Researcher: The target is Iron sulfur cluster assembly protein 1, with this sequence: MSALQELSGITGKYDSSVVDHFENPRNVGSLDKTDPRVGTGMVGAPACGDVMKLQIKVGKDNVIEDAKFKTFGCGSAIASSSLATEWIKKKTIDESLKISNRDIAKKLSLPPIKLHCSMLAEDAIKMAIKDFLDKNKPSP

The starting nanobody is: EVQLVESGGGVVQPGGSLRLSCVASRITSSGRIMAWYRQTPGNQRDWLATILLSGFATYADSVKGRFTVSRDNAKNTVYLQMNSLRPEDTALYYCRDHNTNYWGQGTLVTVSS

Backbone model:
């Protein structure tokens, strides 16, 4: 029984991909938010108390060169953040917007009660892209 | 070279609507991020909205909920739908490619009774 499943009190309900991403999260960390190439998305789910911070560093041709996250929340929120950052690296910001909560939930086999975690990940991507665009408006 | 031509401006009463168009002379990789600005005499151009090739858009707080940016990539055209217009929306309106420094002549919107 994984530590995630013991903490959740749910024996055997999480898919192996959720356990993997929770126990071995990819891209944990922070990027320098003062860098104009870095977009930061911070989103929360008031009902469950999850908070997700996702950051992207956008390079040449609007390709995401790096992505980092820090998430306070349940195992599904951490796994969703981990998968999302893994998926968006090396994609353009336009391509990253095609990633939906349904794609994340399907890949992680999230149970219905945890679907909001994939919605947070989708929202965090959108907010990070918005922050990047707001910092990079063409000069008047 | 890319040229951007704004059109659709005119005179409208408060509360009215206008739809502005921005046509690009050719498709380039620089057309992936487009934006709308406006300018009143003696002031810097104010950013209003940005739109990506995918249709994802962000807005300045001053116009959020009243203005909608959209695009038709087959026509190389970006639109600005302006609703619930106010006298303070009177300005010269410009579109711009994020990656270039080109500014056209703009299109004038006048909101007055």
């Amino acid at each position: 029984m994984s530590a995630l499943q013991e903490l959740s009190g749910i024996t055997g309900k999480y898919d192996s991909s959720v356990v993997d991403h929770f126990e071995n999260p990819r891209n944990v960390g922070s990027l320098d938010k003062t860098d104009p190439r870095v977009g930061t998305g911070m989103v929360g789910a008031p009902a469950c108390g999850d908070v997700m911070k996702l950051q992207i560093k956008v390079g040449k041709d609007n390709v995401i060169e790096d992505a980092k996250f820090k998430t306070f929340g349940c195992g599904s929120a951490i796994a969703s953040s981990s998968l999302a950052t893994e998926w968006i690296k090396k994609k353009t910001i336009d391509e990253s917007l095609k990633i939906s909560n349904r794609d994340i939930a399907k890949k992680l086999s999230l149970p219905p009660i945890k679907l909001h975690c994939s919605m947070l990940a989708e929202d965090a991507i959108k907010m990070a892209i918005k922050d990047f665009l707001d910092k990079n408006k063409p000069s008047p | 070279e890319v040229q951007l031509v704004e059109s659709g401006g005119g005179v409208v009463q408060p509360g009215g609507s206008l739809r502005l168009s921005c046509v690009a002379s050719r498709i380039t990789s620089s057309g992936r991020i487009m934006a709308w600005y406006r300018q009143t005499p003696g002031n810097q151009r104010d950013w209003l909205a940005t739109i990506l090739l995918s249709g994802f858009a962000t807005y300045a707080d001053s116009v959020k909920g009243r203005f909608t940016v959209s695009r038709d990539n087959a026509k190389n055209t970006v639109y600005l739908q302006m609703n619930s217009l106010r006298p303070e929306d009177t300005a010269l309106y410009y579109c711009r490619d994020h990656n270039t420094n080109y500014w056209g002549q703009g299109t004038l919107v006048t909101v007055s009774s």

Modeller: All structures and outcomes here are computed predictions, and none rests on a measurement.

Researcher: With residues numbered sequentially along each chain, what does R32E in the binder's CDR1 do?

Modeller: Its predicted effect is negative. Binder Arg32 only grazes target Asn62, yet with glutamate there the complex cannot be modelled reliably. Target Asp61 is next to Asn62, so reversing the charge may set one acid against another. The starting design remains the current lead.

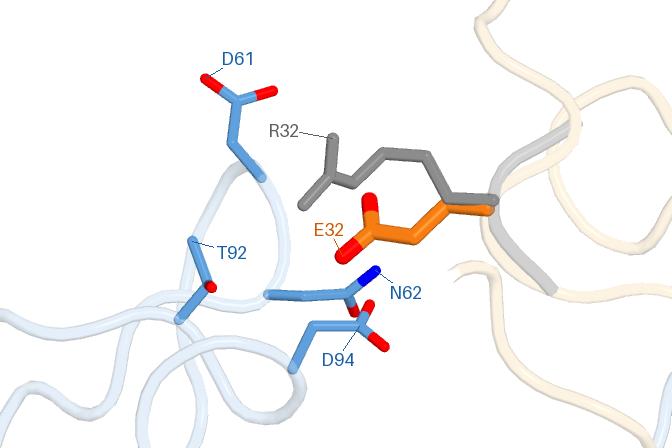
R32E is overlaid on the earlier complex near target Asp61, Asn62, Thr92 and Asp94, with the old side chain gray, the new one orange and target residues blue. Here and below, any dashes link polar atoms that lie close in one sampled model; only those that persist from model to model count as bonds in the text.

Researcher: What about L53Q in CDR2 together with H98Y in CDR3?

Modeller: The predicted effect is strongly positive, and this variant becomes the current lead with both edits. Binder position 53 just brushes target Asp94, whether leucine or glutamine. Binder His98 lies against target Asn136 and Pro138 and hydrogen-bonds to the Asn136 backbone. Tyr98 bonds to the backbone of target Leu133 instead, and extends the packing to Leu133 and Lys137. Binder Thr50 also gains contact with Leu133.

The longer aromatic side chain seems to span this stretch of the target better. That points toward H98Y, but the edits come together, so neither can be given the credit alone.

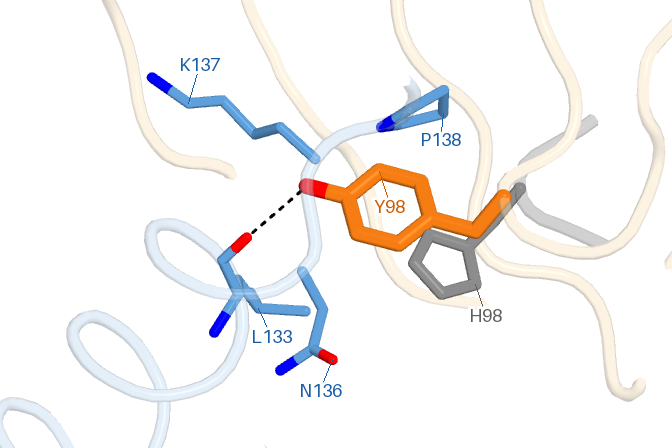
H98Y is shown with target Leu133, Asn136, Lys137 and Pro138.

Researcher: How do T50E and Q53K, both in CDR2, fare on that background?

Modeller: They have a large negative effect in the prediction and are dropped. In the current lead, Thr50 rests against target Leu133 and Gln53 skims target Asp94, while the variant has no dependable binding arrangement. Pressing a charged glutamate against leucine could be costly, though the lysine may contribute too.

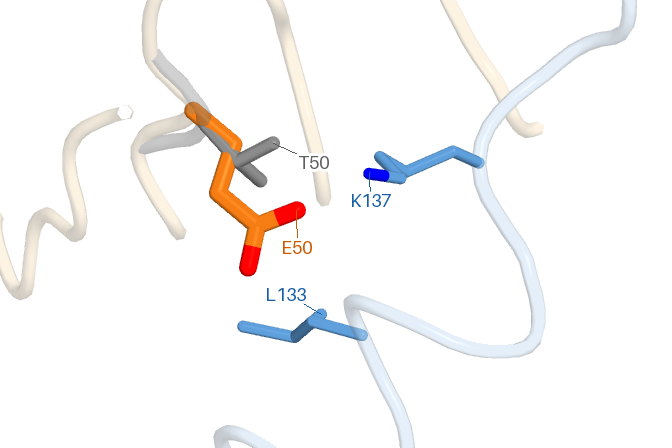
T50E is superimposed on the earlier complex beside target Leu133 and Lys137.

Researcher: And R96E alone, in CDR3?

Modeller: Strongly negative, by prediction, so Arg96 stays. This binder arginine lies against target Pro138, and with glutamate no convincing complex emerges. Its long side chain may cover the proline in a way the shorter acid cannot. Charge may matter as well, but Arg96 has no salt bridge to the target that would explain the loss.

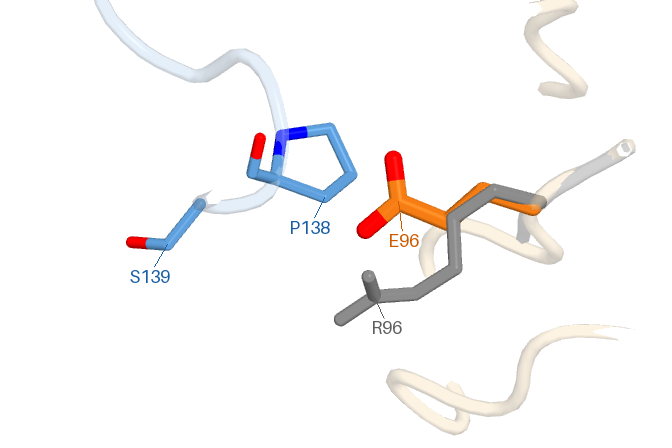
R96E is overlaid on the earlier complex with target Pro138 and Ser139.

Researcher: What happens when CDR2 takes L52H and Q53K?

Modeller: The predicted effect is heavily negative, and the current lead stands. Binder Leu52 nestles against target Ile93, Asp94 and Leu133, while Gln53 hardly reaches Asp94. After the edits, the binder's placement is uncertain. A polar histidine probably suits that largely hydrophobic patch poorly. However, Q53K also appears in the variant with T50E, so it could be responsible in both.

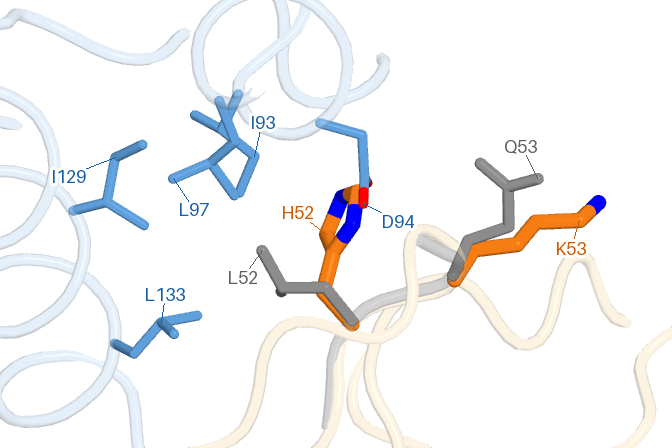
L52H and Q53K are laid over the earlier complex near target Ile93, Asp94, Leu97, Ile129 and Leu133.

Researcher: What does G31Y do in CDR1?

Modeller: It has a strongly negative predicted effect and is not kept. Binder Gly31 makes only glancing contact with target Asn62. Tyrosine packs against Asn62 and Asp94 and hydrogen-bonds to the latter. Elsewhere, though, binder Thr50 loses target Leu133, and binder Phe56 loses target Lys126. The added bulk may shift CDR2 on the target, or the loop may need glycine's flexibility. New contacts at the edited residue can come at a cost to the wider interface.

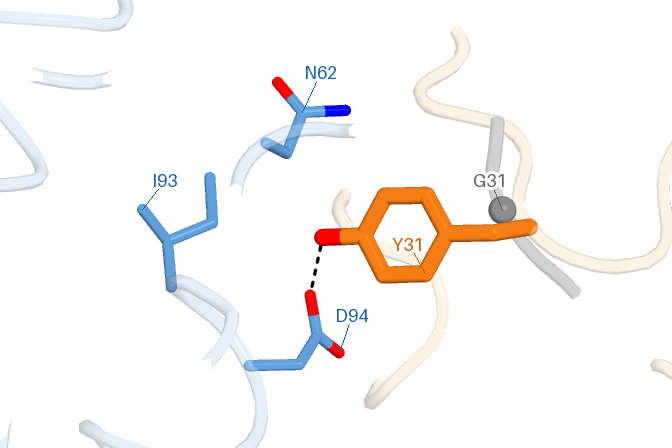
G31Y is shown with target Asn62, Ile93 and Asp94.

Researcher: How does D97M in CDR3 turn out?

Modeller: The prediction is sharply negative, so Asp97 is retained. This binder residue scarcely meets target Pro138, yet methionine leaves no trustworthy model of the complex. The contacts do not explain this. Asp97 might help shape the loop that presents its neighbours, Arg96 and Tyr98.

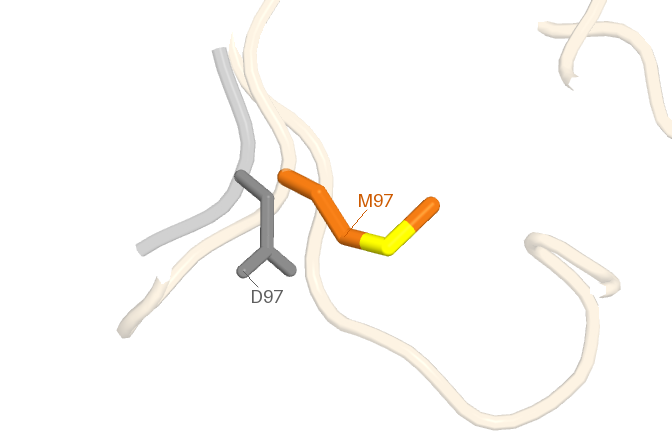
D97M is shown with no target residue near enough to draw.

Researcher: What about Q53R in CDR2 with Y98Q in CDR3?

Modeller: Together their predicted effect is strongly negative, and neither is adopted. Binder Gln53 is marginal to target Asp94, whereas Tyr98 bonds to the backbone of target Leu133 and lies along Leu133, Asn136, Lys137 and Pro138. The variant cannot be placed with confidence. Glutamine can hydrogen-bond but lacks the ring's broad surface, which is a plausible cause, although the arginine's share is unknown.

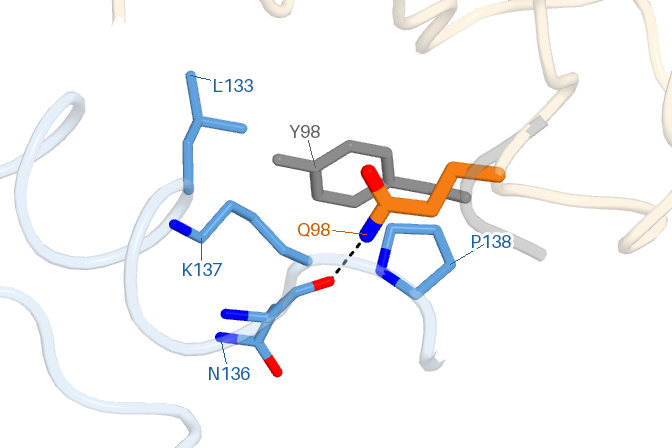
Y98Q is shown beside target Leu133, Asn136, Lys137 and Pro138.

Researcher: And Y98W by itself, at the same CDR3 position?

Modeller: The predicted effect is negative, so tyrosine stays. Tryptophan still covers target Leu133, Asn136, Lys137 and Pro138, but the hydrogen bond to the Leu133 backbone disappears. Binder Ile33 and Thr50 also lose their packing against Leu133. An aromatic ring appears to supply the local packing, while tyrosine's shape and hydroxyl may be what seat the binder closely around that leucine.

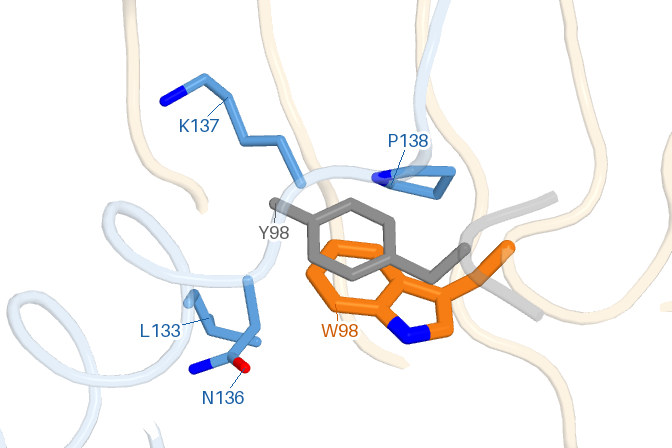
Y98W is shown against target Leu133, Asn136, Lys137 and Pro138.

Researcher: What comes of L52I in CDR2?

Modeller: A positive predicted effect, which makes this variant the current lead. Ile52 touches target Ile93, Asp94 and Leu133, just as leucine does. The gains lie elsewhere: binder Arg32 now packs against target Asp61 and forms a salt bridge with it, and binder Phe56 picks up target Ile129. Moving the side chain's branch nearer the backbone preserves its hydrophobic character and may let the surrounding loops settle more snugly.

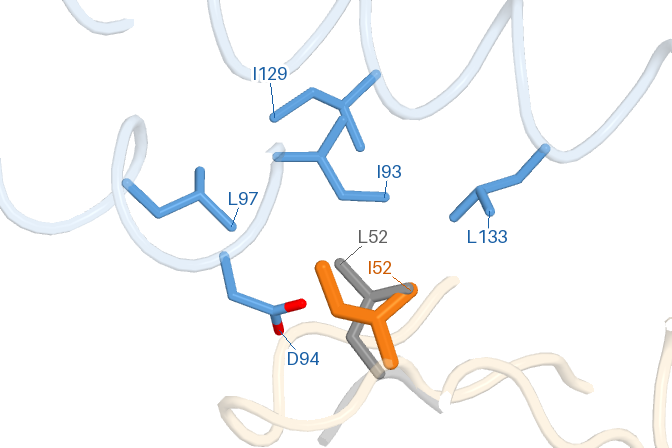
L52I is shown with target Ile93, Asp94, Leu97, Ile129 and Leu133.

Researcher: From there, what do I33L in CDR1 and S54Y in CDR2 do?

Modeller: Their effect is predicted to be strongly negative, and both are discarded. Binder Ile33 contacts target Asn62 and Leu133. Binder Ser54 sits against target Asp94, hydrogen-bonding through both backbone and side chain. No reliable arrangement is found for the variant. Tyrosine may be too large for serine's close fit, and leucine's different branching could also disturb the packing.

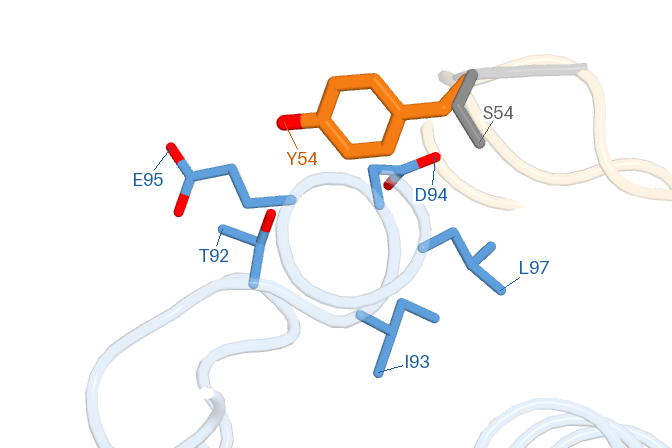
S54Y is overlaid on the earlier complex near target Thr92, Ile93, Asp94, Glu95 and Leu97.

Researcher: How about I33V in CDR1 with R96L in CDR3?

Modeller: That pair is markedly negative in the prediction, leaving the current lead in place. Binder Ile33 meets target Asn62 and Leu133, and binder Arg96 meets target Pro138, but the variant's contacts are too uncertain to describe. Both edits shorten a side chain and may leave gaps. As with R96E, arginine's reach and positive charge are lost, though here the valine could share the blame.

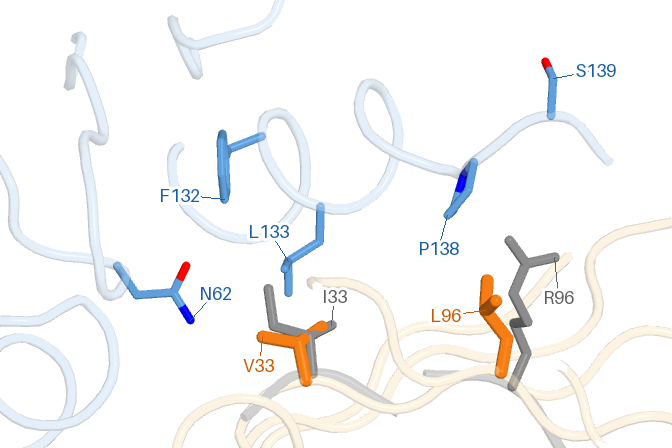
I33V and R96L are shown with target Asn62, Phe132, Leu133, Pro138 and Ser139.

Researcher: What is the result of R32K in CDR1 plus I52N in CDR2?

Modeller: A large negative predicted effect, so neither carries forward. In the current lead, Arg32 forms the salt bridge to target Asp61, and Ile52 packs against target Ile93, Asp94 and Leu133. The variant yields no credible complex. Lysine keeps the charge, whereas asparagine puts a polar amide on a hydrophobic patch. That makes I52N the likelier cause and echoes L52H, though neither polar edit is seen alone.

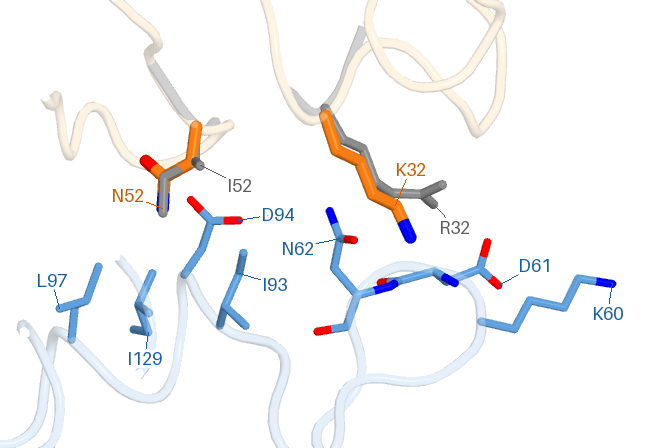
I52N and R32K are superimposed on the earlier complex with target Lys60, Asp61, Asn62, Ile93, Asp94, Leu97 and Ile129.

Researcher: And S54D with F56Y, both in CDR2?

Modeller: The predicted effect is strongly negative, and the current lead is unchanged. Binder Ser54 hydrogen-bonds to target Asp94, and binder Phe56 lies among target Leu97, Lys126, Ile129 and Leu133. With both replaced, the binder has no well-defined position. Aspartate would probably repel Asp94, and tyrosine may bury a hydroxyl among nonpolar side chains. Either or both could account for the result.

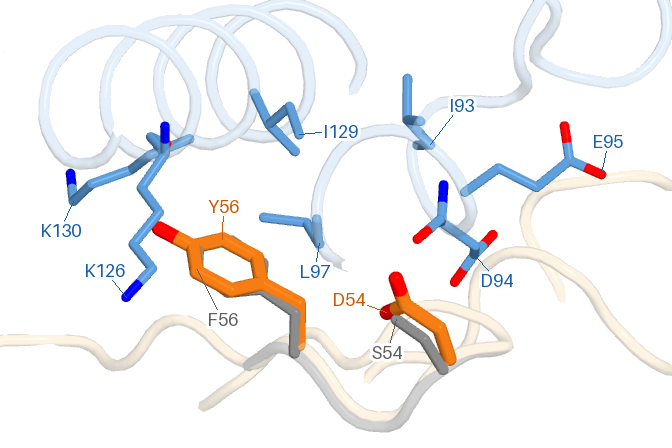
F56Y and S54D are laid over the earlier complex with target Ile93, Asp94, Glu95, Leu97, Lys126, Ile129 and Lys130.

Researcher: What about S54L in CDR2 and Y98K in CDR3?

Modeller: These come out heavily negative in the prediction and are set aside. Binder Ser54 bonds to target Asp94, while Tyr98 bonds to the backbone of target Leu133 and rests on Asn136, Lys137 and Pro138. How the variant would sit is unresolved. Leucine has no hydroxyl to offer Asp94, and lysine replaces a flat ring with a flexible charged chain. Both changes look unfavorable, but their effects cannot be separated.

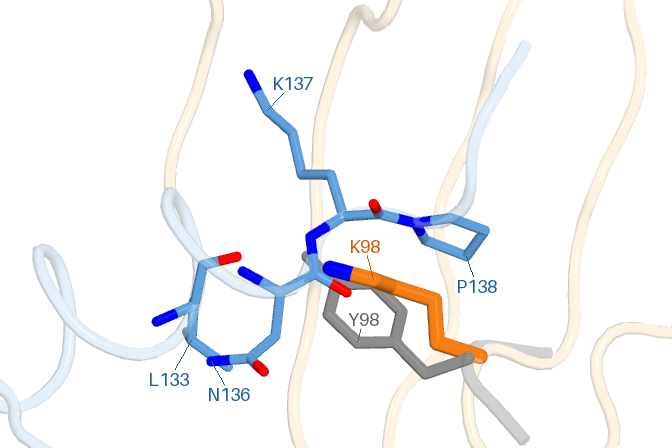
Y98K is overlaid on the earlier complex beside target Leu133, Asn136, Lys137 and Pro138.

Researcher: Which design is best overall?

Modeller: The one carrying L52I, L53Q and H98Y. Its interface is confidently modelled, and the predicted effect relative to the start is strongly positive. Its sequence is: EVQLVESGGGVVQPGGSLRLSCVASRITSSGRIMAWYRQTPGNQRDWLATIIQSGFATYADSVKGRFTVSRDNAKNTVYLQMNSLRPEDTALYYCRDYNTNYWGQGTLVTVSS

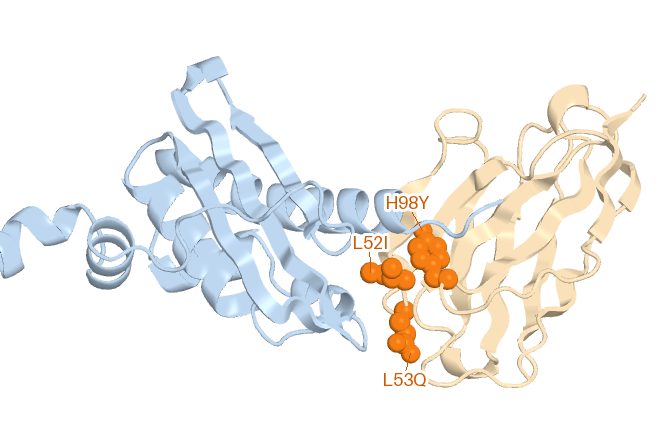
The whole final complex shows the target in pale blue and the binder in pale orange, with the side chains changed by L52I, L53Q and H98Y as orange spheres.

Researcher: So what does this target want from a binder?

Modeller: The predictions favor hydrophobic packing on the target helices that carry Ile93, Leu97, Ile129 and Leu133. Binder Ile33, Thr50, Ile52 and Phe56 supply it, with isoleucine preferred to leucine at 52. At binder position 98 they favor tyrosine, which both lies along target Asn136 to Pro138 and bonds to the Leu133 backbone.

Around that core, the favored design has small, hydrogen-bonding Ser54 facing target Asp94, positive Arg32 facing target Asp61, and long Arg96 over target Pro138. Binder Gln53 bonds to Asp94 through its backbone, so its side-chain preference is unclear. The binder's framework contributes too: Tyr37, Gln44, Arg45, Trp47 and Trp103 meet the target's tail between Lys137 and Pro140, though no variant probes them.

The predictions argue against glutamate at binder positions 32 and 96, tyrosine at 31, methionine at 97 and tryptophan at 98. More tentatively, because the evidence comes from paired edits, they favor keeping charge away from 50 and 53, polar groups away from 52 and 56, and bulk or acid away from 54, while retaining the ring at 98.